The site on RNA polymerase subunit sigma-24 mixes greasy helical surfaces with arginine-rich patches. A minibinder has to cover the hydrocarbon without burying a charge that lacks a partner. All structures and binding outcomes here are computed, not measured.

Target sequence: MADSQIEAQIPGLRRYARALCAGDAAQADDLVQDCLERALSRWASWRGESELRLWLLAILRNLWLDEVRRRGARPDLVDVDDCPDSLAVPPSQGQALVLRDLAGALGRLAPEQREVLVLVGLEGLSYAQVAQVTGTPMGTVMSRLKRGRDRLAQLMREDGPALRRVK

Starting binder, 85 residues: SLSAEEEAKLLEKMLEIVEEAQKNKKKRKKAFKKLKKIMDENEANDDVVFAAALLLLVIIALIPSGKYFFDFEKELEEEEEEEEE

A model of the two together, with the target as the first chain:
């Protein structure tokens, strides 16, 4: 019973994790696995007070932020080539370059802006639902969303809109 | 899995959808819906899903930063209504 309800949510959890991790598939997979283990261990504590989807997103988000905070305390001080574009994705098509640039831009958003932008824009949550998932006041959600949208637009302009260079 | 050629064609289609939305405000809501549909139809393909997710966020960034961030879906609906008459 619990396993089938949680399994139905896995595609959404994988989608959200991949976006939070700015395309890092290995990190996203680990995050989803950790989220599922945590959810199963806490299943008796979930009493249906919130939608299962929102409960799972909150678990995943908290695990991700814990990792971000650990990395922030130890940011790999000598990392001179840390974005996905240092990995040789064959650029046989302009599509790979466009998507790599977009993933890089997403990864440069502050974590708090990225999570709100993804929850509203990708997952379709209301501001109140985002406030519930993130445990932050709704006014903070709205300001982070505005700043995240503005920052993403700025990053696209500074690097040149990747879409304008696609033939 | 689907062929690399089929996946590349799907990615090209998604990029074209977003390029049209970038050029024409009237197509933004439709582009958002099209990308969301492609993402839902391919939910087992993490790479297609992630590409669609990135492109959805691009469309969100193209919508003028409204003074009204209380209802993102309503912003999209209002933009479409201005187009339709």
């Amino acid at each position: 019973m619990a396993d089938s309800q949680i399994e139905a949510q896995i595609p959404g959890l994988r989608r959200y994790a991949r976006a939070l991790c700015a395309g890092d598939a290995a990190q996203a997979d680990d995050l989803v696995q950790d989220c599922l283990e945590r959810a199963l261990s806490r299943w008796a504590s979930w009493r249906g007070e919130s939608e299962l989807r929102l409960w799972l997103l909150a678990i995943l988000r908290n695990l991700w932020l814990d990792e971000v905070r650990r990395r922030g305390a130890r940011p790999d001080l000598v990392d001179v080539d840390d974005c996905p574009d240092s990995l040789a994705v064959p650029p046989s098509q302009g599509q790979a370059l466009v998507l790599r640039d977009l993933a890089g831009a997403l990864g440069r958003l502050a974590p708090e802006q990225r999570e709100v932008l993804v929850l509203v824009g990708l997952e379709g949550l209301s501001y109140a639902q985002v406030a519930q998932v993130t445990g932050t006041p709704m006014g903070t959600v709205m300001s982070r969303l505005k700043r995240g949208r503005d920052r993403l637009a700025q990053l696209m302009r500074e690097d040149g809109p990747a879409l304008r260079r696609v033939k | 899995s689907l062929s690399a050629e089929e996946e590349a064609k799907l990615l090209e289609k998604m990029l074209e959808i977003v390029e049209e939305a970038q050029k024409n405000k009237k197509k933004r809501k439709k582009a958002f819906k099209k990308l969301k549909k492609i993402m839902d139809e391919n939910e087992a393909n993490d790479d297609v899903v992630f590409a669609a997710a990135l492109l959805l966020l691009v469309i969100i960034a193209l919508i003028p930063s409204g003074k009204y961030f209380f209802d993102f879906e309503k912003e999209l609906e209002e933009e479409e209504e201005e187009e339709e008459e």

Initially, binder helix 3 lies along the target's leucines, flanked by helices 1 and 4. Edited residues always belong to the binder, and their contact partners to the target.

The first variant carries Asp40→Ser, Phe69→Leu and Asp71→Val. Neither aspartate has a steady partner, while Phe69 lies against Tyr127 and Leu145. This binder is predicted to perform like the start, which is retained. Leu69 reaches both partners but loses a backbone hydrogen bond to Tyr127, so the ring seems dispensable.

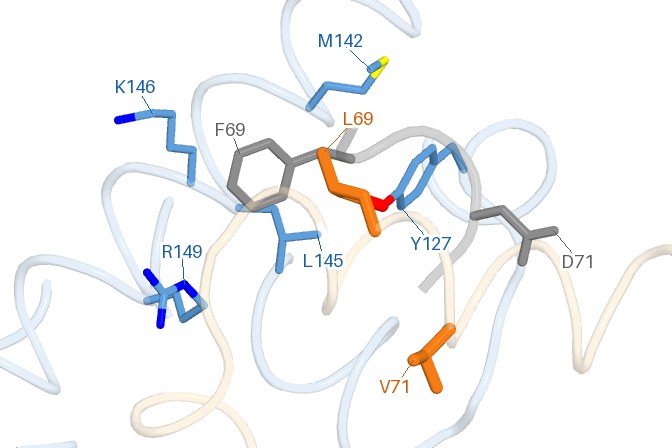
Phe69→Leu and Asp71→Val near target Tyr127 and Leu145, with old side chains gray, new ones orange and target residues blue. Only one of the repeated predictions is pictured each time, with dashes for its possible hydrogen bonds; the text counts only contacts that most of the models share.

Next come Lys13→Glu, Gln22→Lys and Ala61→Ile. Lys13 is free, Gln22 grazes Leu163, and Ala61 sits against Leu152 and Ala153. The result is a looser predicted binder than the start and is dropped. Ile61 adds a backbone hydrogen bond to Arg149, but binder Ile60 loses its own, and binder Val58 leaves Met156. Isoleucine may crowd this spot.

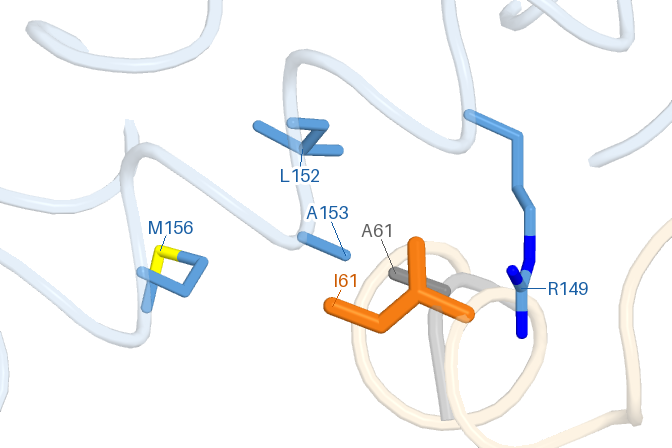
Ala61→Ile beside target Arg149, Leu152 and Ala153.

Glu7→Phe, Ala61→Thr and Phe70→His replace an unengaged glutamate, the same alanine and a ring resting on Tyr127. With these in, predicted affinity rises, making this the best design so far. Thr61 keeps alanine's partners and both touches and hydrogen-bonds to Arg149, while Phe7 and His70 have no steady contacts. The smaller, polar threonine may fit better than isoleucine, though no edit is isolated.

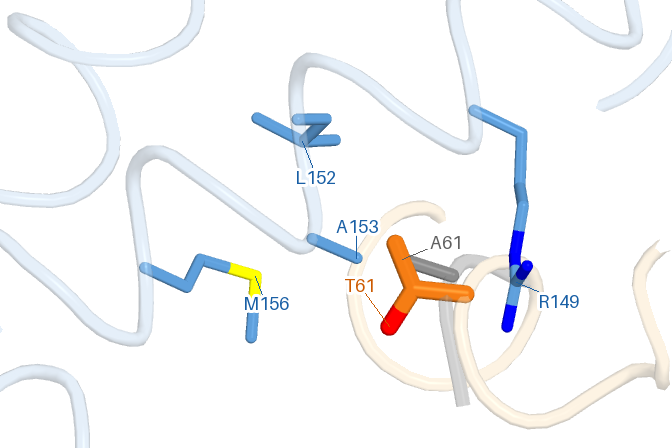
Ala61→Thr beside target Arg149, Leu152 and Ala153.

Ala51→Asn, Leu54→Phe, Leu55→Tyr and Leu62→Ala all fall in helix 3. Ala51 touches Leu99; Leu54 meets Leu99, Leu102 and Ala103; Leu55 and Leu62 only brush Leu102 and Arg149, respectively. Predicted affinity falls sharply, and the edits are discarded. No reliable bound arrangement emerges, so new contacts cannot be read. Added polarity and bulk against a close-fitting greasy surface are plausible causes.

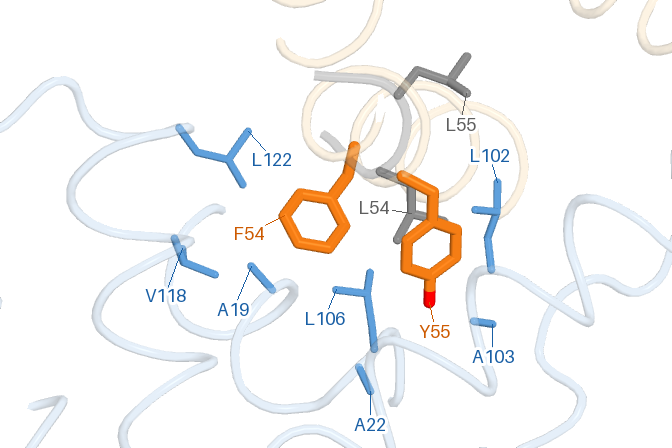
Leu54→Phe and Leu55→Tyr near target Leu102, Ala103 and Leu106.

Leu11→Val, Leu57→Phe and Gly66→Glu follow. Leu11 covers Gln95 and Leu99, Leu57 meets Leu106 and Leu117, and Gly66 has no partner. This binder is predicted to fall far short of the best design so far and is dropped. Val11 keeps its partners and Glu66 finds none. Phe57 additionally reaches Gly121 and Leu152, but the binder shifts, and its Met39 leaves Arg15 and Leu122. The ring may act as a wedge.

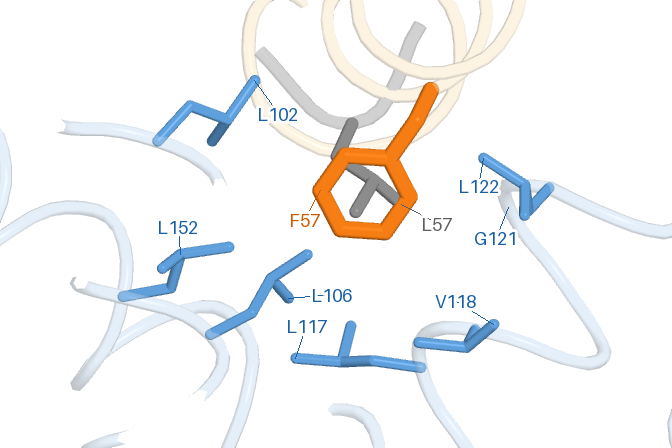
Leu57→Phe among target Leu106, Leu117, Gly121 and Leu152.

Another variant combines Leu11→Ala, Phe50→Gln and Tyr68→Asn. Leu11 covers Gln95 and Leu99; Phe50 spans Arg18, Ala19, Ala22, Gly23 and Ala103; Tyr68 lies along Leu145, Lys146 and Arg149, its backbone bonded to Tyr127. The modelled binder is much looser and is not kept. All three replacements merely skim the target, which suggests too much hydrophobic cover is lost at once.

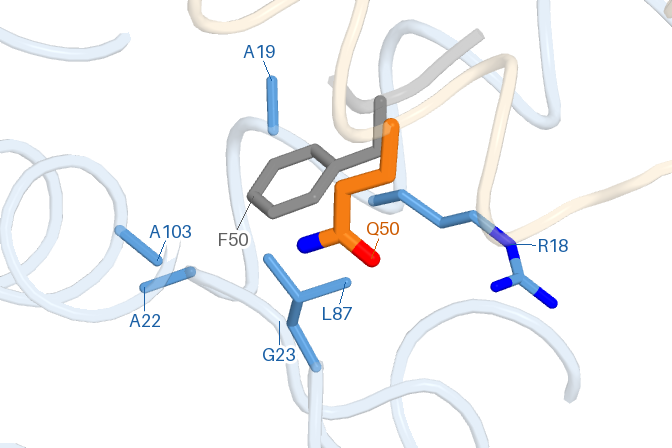
Phe50→Gln near target Arg18, Ala19, Ala22 and Gly23.

Met39→Ile, Leu55→Phe and Gly66→Glu alter a methionine resting on Arg15 and Leu122, a leucine grazing Leu102, and the unengaged glycine. Predicted affinity rises, and this becomes the best design so far. Phe55 spreads over Val98, Leu99, Leu102 and Val166, while binder Leu15, Glu19 and Gln22 pick up Arg165. Ile39 makes only faint contact and Glu66 nothing steady, so the ring filling a greasy gap is the likeliest contributor.

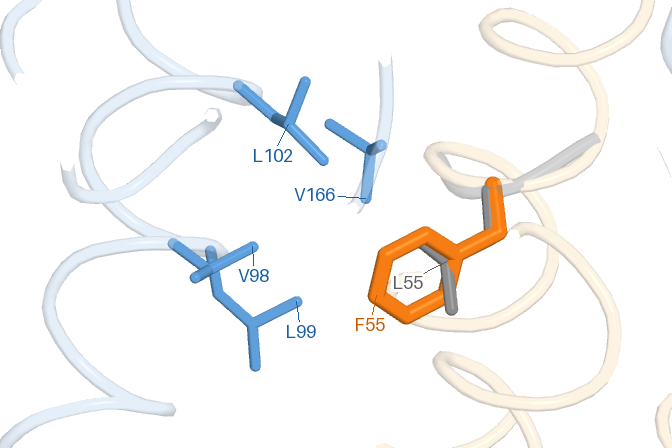
Leu55→Phe against target Val98, Leu99, Leu102 and Val166.

Glu16→Gln, Lys36→Leu and Tyr68→Trp come next. Glu16 brushes Arg165, Lys36 hydrogen-bonds to the Leu122 backbone, and Tyr68 bonds to Tyr127 and Arg149. Computed affinity falls, so the edits are set aside. Those hydrogen bonds vanish, Trp68 only skims its surroundings, and helix 1 loses packing on Arg165 and Val166. Extra hydrocarbon apparently does not repay the lost polar contacts.

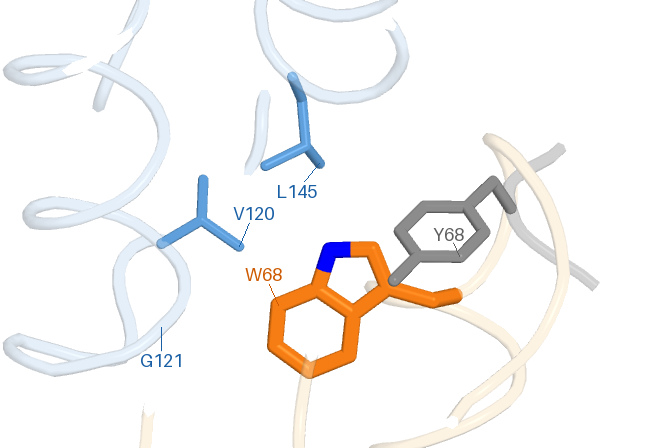
Tyr68→Trp near target Val120, Gly121 and Leu145, with the old binder laid onto the new pose.

Leu11→Phe, Val49→Thr and Phe72→Tyr change three nonpolar contacts. Leu11 now touches Pro91, Gln95 and Leu99; Val49 touches Arg15; Phe72 touches Val120, Tyr127 and Leu145. This binder is predicted to underperform the best design so far and is dropped. Phe11 trades Pro91 for Val98, while Thr49 and Tyr72 disengage, perhaps because their hydroxyls favor water. Binder Glu12 also loses a salt bridge to Arg165.

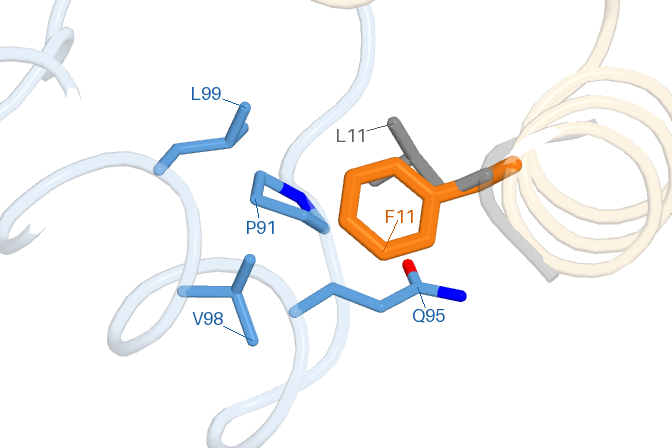
Leu11→Phe near target Pro91, Gln95, Val98 and Leu99.

Glu19→Asp, Glu43→Asp and Pro64→Gly affect a salt bridge to Arg165, a contact with Pro11 and a light touch on Arg149, respectively. The result is a looser predicted binder, also dropped. Asp43 keeps Pro11 and Gly64 gains a backbone bond to Arg149, but Asp19 has no partner. Being one carbon shorter, it probably cannot reach Arg165.

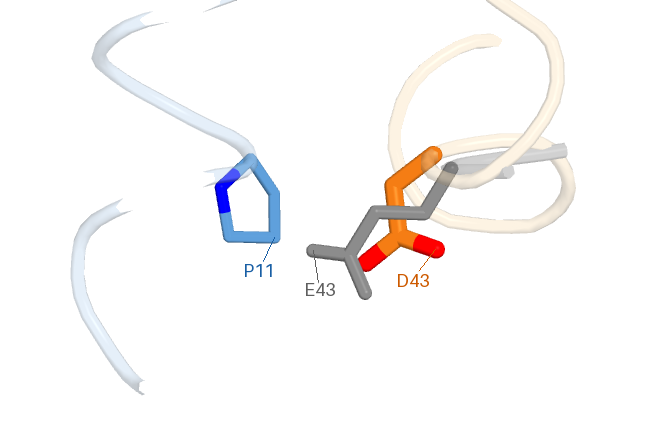
Glu43→Asp beside target Pro11.

Ala8→Ser, Leu11→Val, Phe69→Leu and Glu73→Met enter together. Ala8 bonds to Gln95 through its backbone, Leu11 touches Pro91, Gln95 and Leu99, Phe69 now rests on Met142 and Lys146, and Glu73 grazes Ser126 and Tyr127. Predicted affinity rises, giving a new best design so far. Ser8 adds a hydrogen bond to Gln95, and Val11 keeps Gln95 and Leu99. Leu69 settles against Val120, Leu145 and Arg149, while Met73 makes only light contact. Binder Glu66 now engages Tyr127 and Leu145, so a reseated helix 4 may share the credit with the serine.

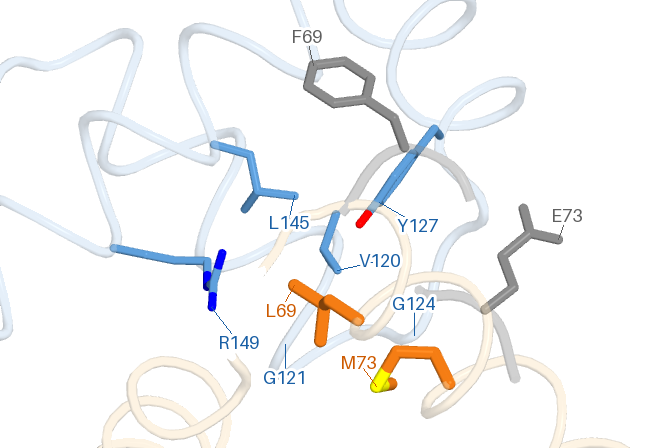
Phe69→Leu and Glu73→Met near target Val120, Gly124 and Leu145, with the old binder laid onto the new pose.

The next variant has Glu43→Gln, Ala53→Lys, Leu56→Ile and Ile63→Val. Glu43 touches Pro11, Ala53 and Leu56 touch Leu122, and the Ile63 backbone bonds to Arg149. Predicted affinity drops steeply, and the variant is rejected. Ile56 and Val63 keep their contacts, Gln43 leaves Pro11, and Lys53 gains a salt bridge to Glu123. Confining a long, charged side chain against Leu122 may cost more than that bridge returns.

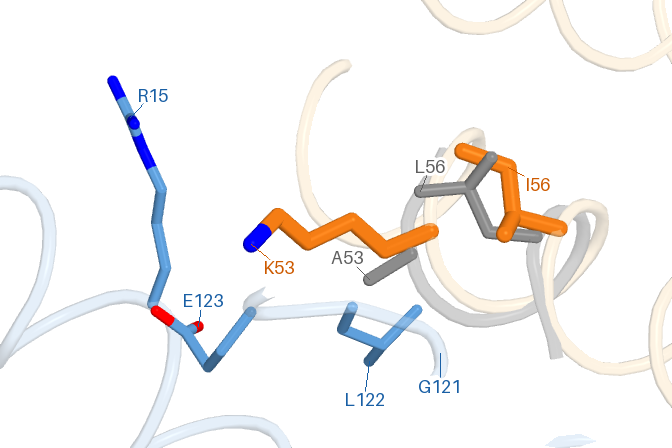
Ala53→Lys and Leu56→Ile near target Leu122 and Glu123.

Ser8→Phe, Asp47→Glu and Ala51→Val alter partners of Gln95, Arg18 and Leu99, respectively. This binder is predicted to match the best design so far, which stays. Phe8 gives up the side-chain hydrogen bond but reaches Pro91, Glu47 preserves the salt bridge, and Val51 still meets Leu99. New packing may offset the contacts that helix 1 loses with Arg165 and Val166.

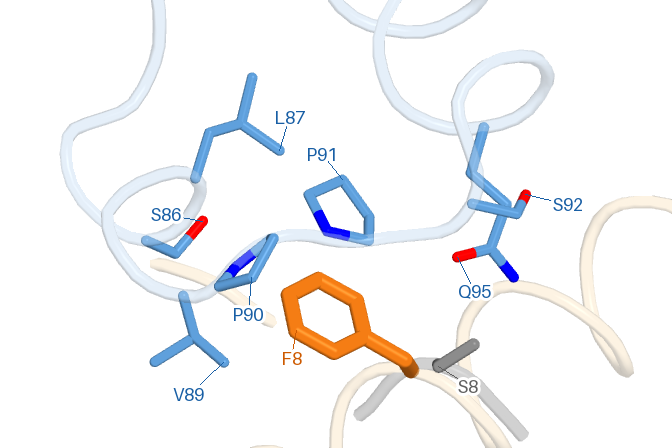
Ser8→Phe near target Pro91 and Gln95.

Lys36→Tyr, Ala53→Met and Glu66→Met follow. Lys36 now only grazes Leu122, which Ala53 rests on. Glu66 touches Leu145 and Lys146, bonds to Tyr127 and forms a salt bridge with Arg149. The modelled binder is looser and is not kept. Tyr36 bonds to the Gly121 backbone and Met53 adds Ala19, but Met66 retains only Leu145 and Lys146. Binder Glu19 also leaves Arg165, so two lost salt bridges may outweigh the gains.

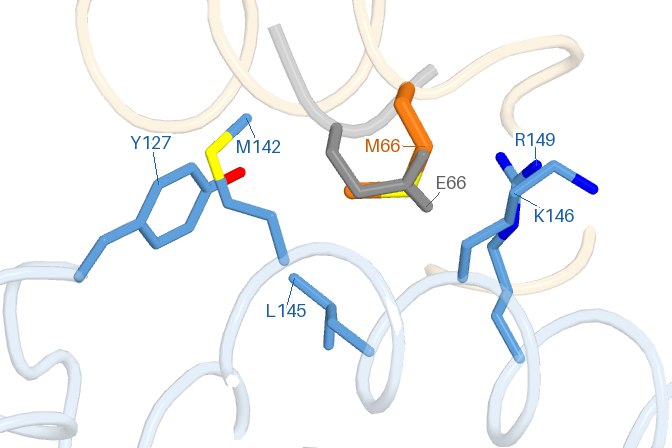
Glu66→Met near target Tyr127, Leu145, Lys146 and Arg149.

Gln22→Asn, Asp46→Leu and Ala53→Thr are tried together. Gln22 bonds to the Arg165 backbone, Asp46 pairs with Arg14 but sits near the like-charged Asp29, and Ala53 touches Leu122. Predicted affinity holds, and the best design so far stands. Asn22 loses its bond, Thr53 keeps Leu122, and Leu46 lies against Arg14 and Arg15. Packing and relief of repulsion plausibly balance the lost bridge.

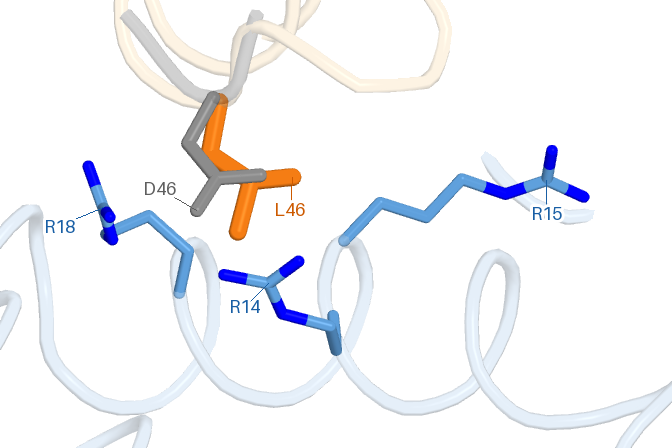
Asp46→Leu beside target Arg14, Arg15 and Arg18.

Glu16→Leu, Glu19→Gln, Gln22→Lys and Leu57→Gln change three neighbors of Arg165 and a leucine set among Leu106, Leu117, Val118 and Gly121. Predicted affinity holds steady, so the edits are not adopted. Leu16 is free, Gln19 bonds to the Arg165 backbone, and Lys22 bonds to the backbones of Val166 and Lys167. These bonds may compensate for the lost salt bridge and for Gln57 keeping only Leu117 and Val118.

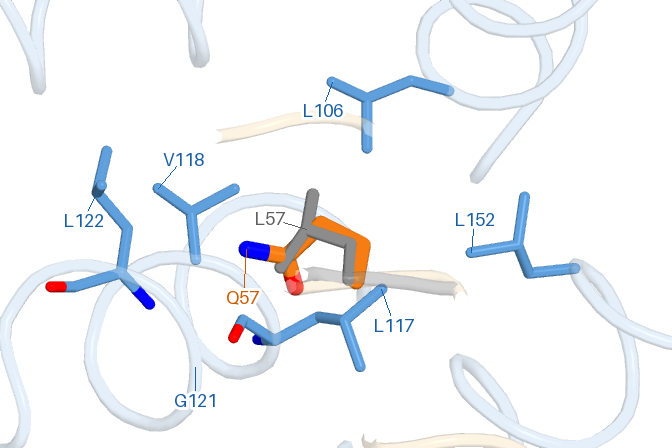
Leu57→Gln among target Leu106, Leu117, Val118 and Gly121.

The best design overall carries Glu7→Phe, Ala8→Ser, Leu11→Val, Met39→Ile, Leu55→Phe, Ala61→Thr, Gly66→Glu, Phe69→Leu, Phe70→His and Glu73→Met. It is predicted to bind far better than the start, with a confidently modelled interface.

Final sequence: SLSAEEFSKLVEKMLEIVEEAQKNKKKRKKAFKKLKKIIDENEANDDVVFAAALFLLVIITLIPSEKYLHDFMKELEEEEEEEEE

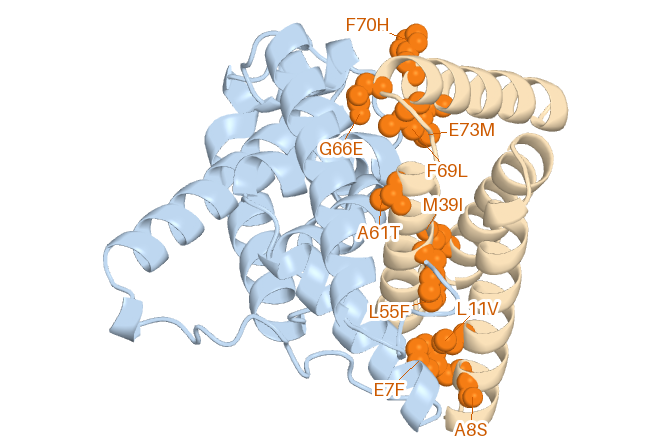
The whole final complex, with the target pale blue, the binder pale orange and side chains that differ from the start as orange spheres.

The predictions favor a hydrophobic helix 3, with binder Phe50 over target Arg18 to Gly23, and binder Leu54 and Phe55 over target Leu99 and Leu102. Binder positions 51, 53 and 61 suit small side chains. Position 57 suits leucine and tolerates glutamine in one combination.

Around this core, they favor acids that reach the target's arginines: binder Asp47 to Arg18, Glu66 to Arg149, and Glu12 and Glu19 to Arg165. Other contacts can apparently stand in for the Arg165 bridges, and binder position 46 accepts an acid or leucine. Binder Ser8 and Val11 suit target Gln95 and Leu99, as Leu69 suits Val120 and Leu145.

The predictions disfavor rings at binder positions 54 and 57, long side chains at 53, a shortened acid at 19, and small polar replacements for the rings at 50 and 68. Because edits always come in groups, each preference remains an inference.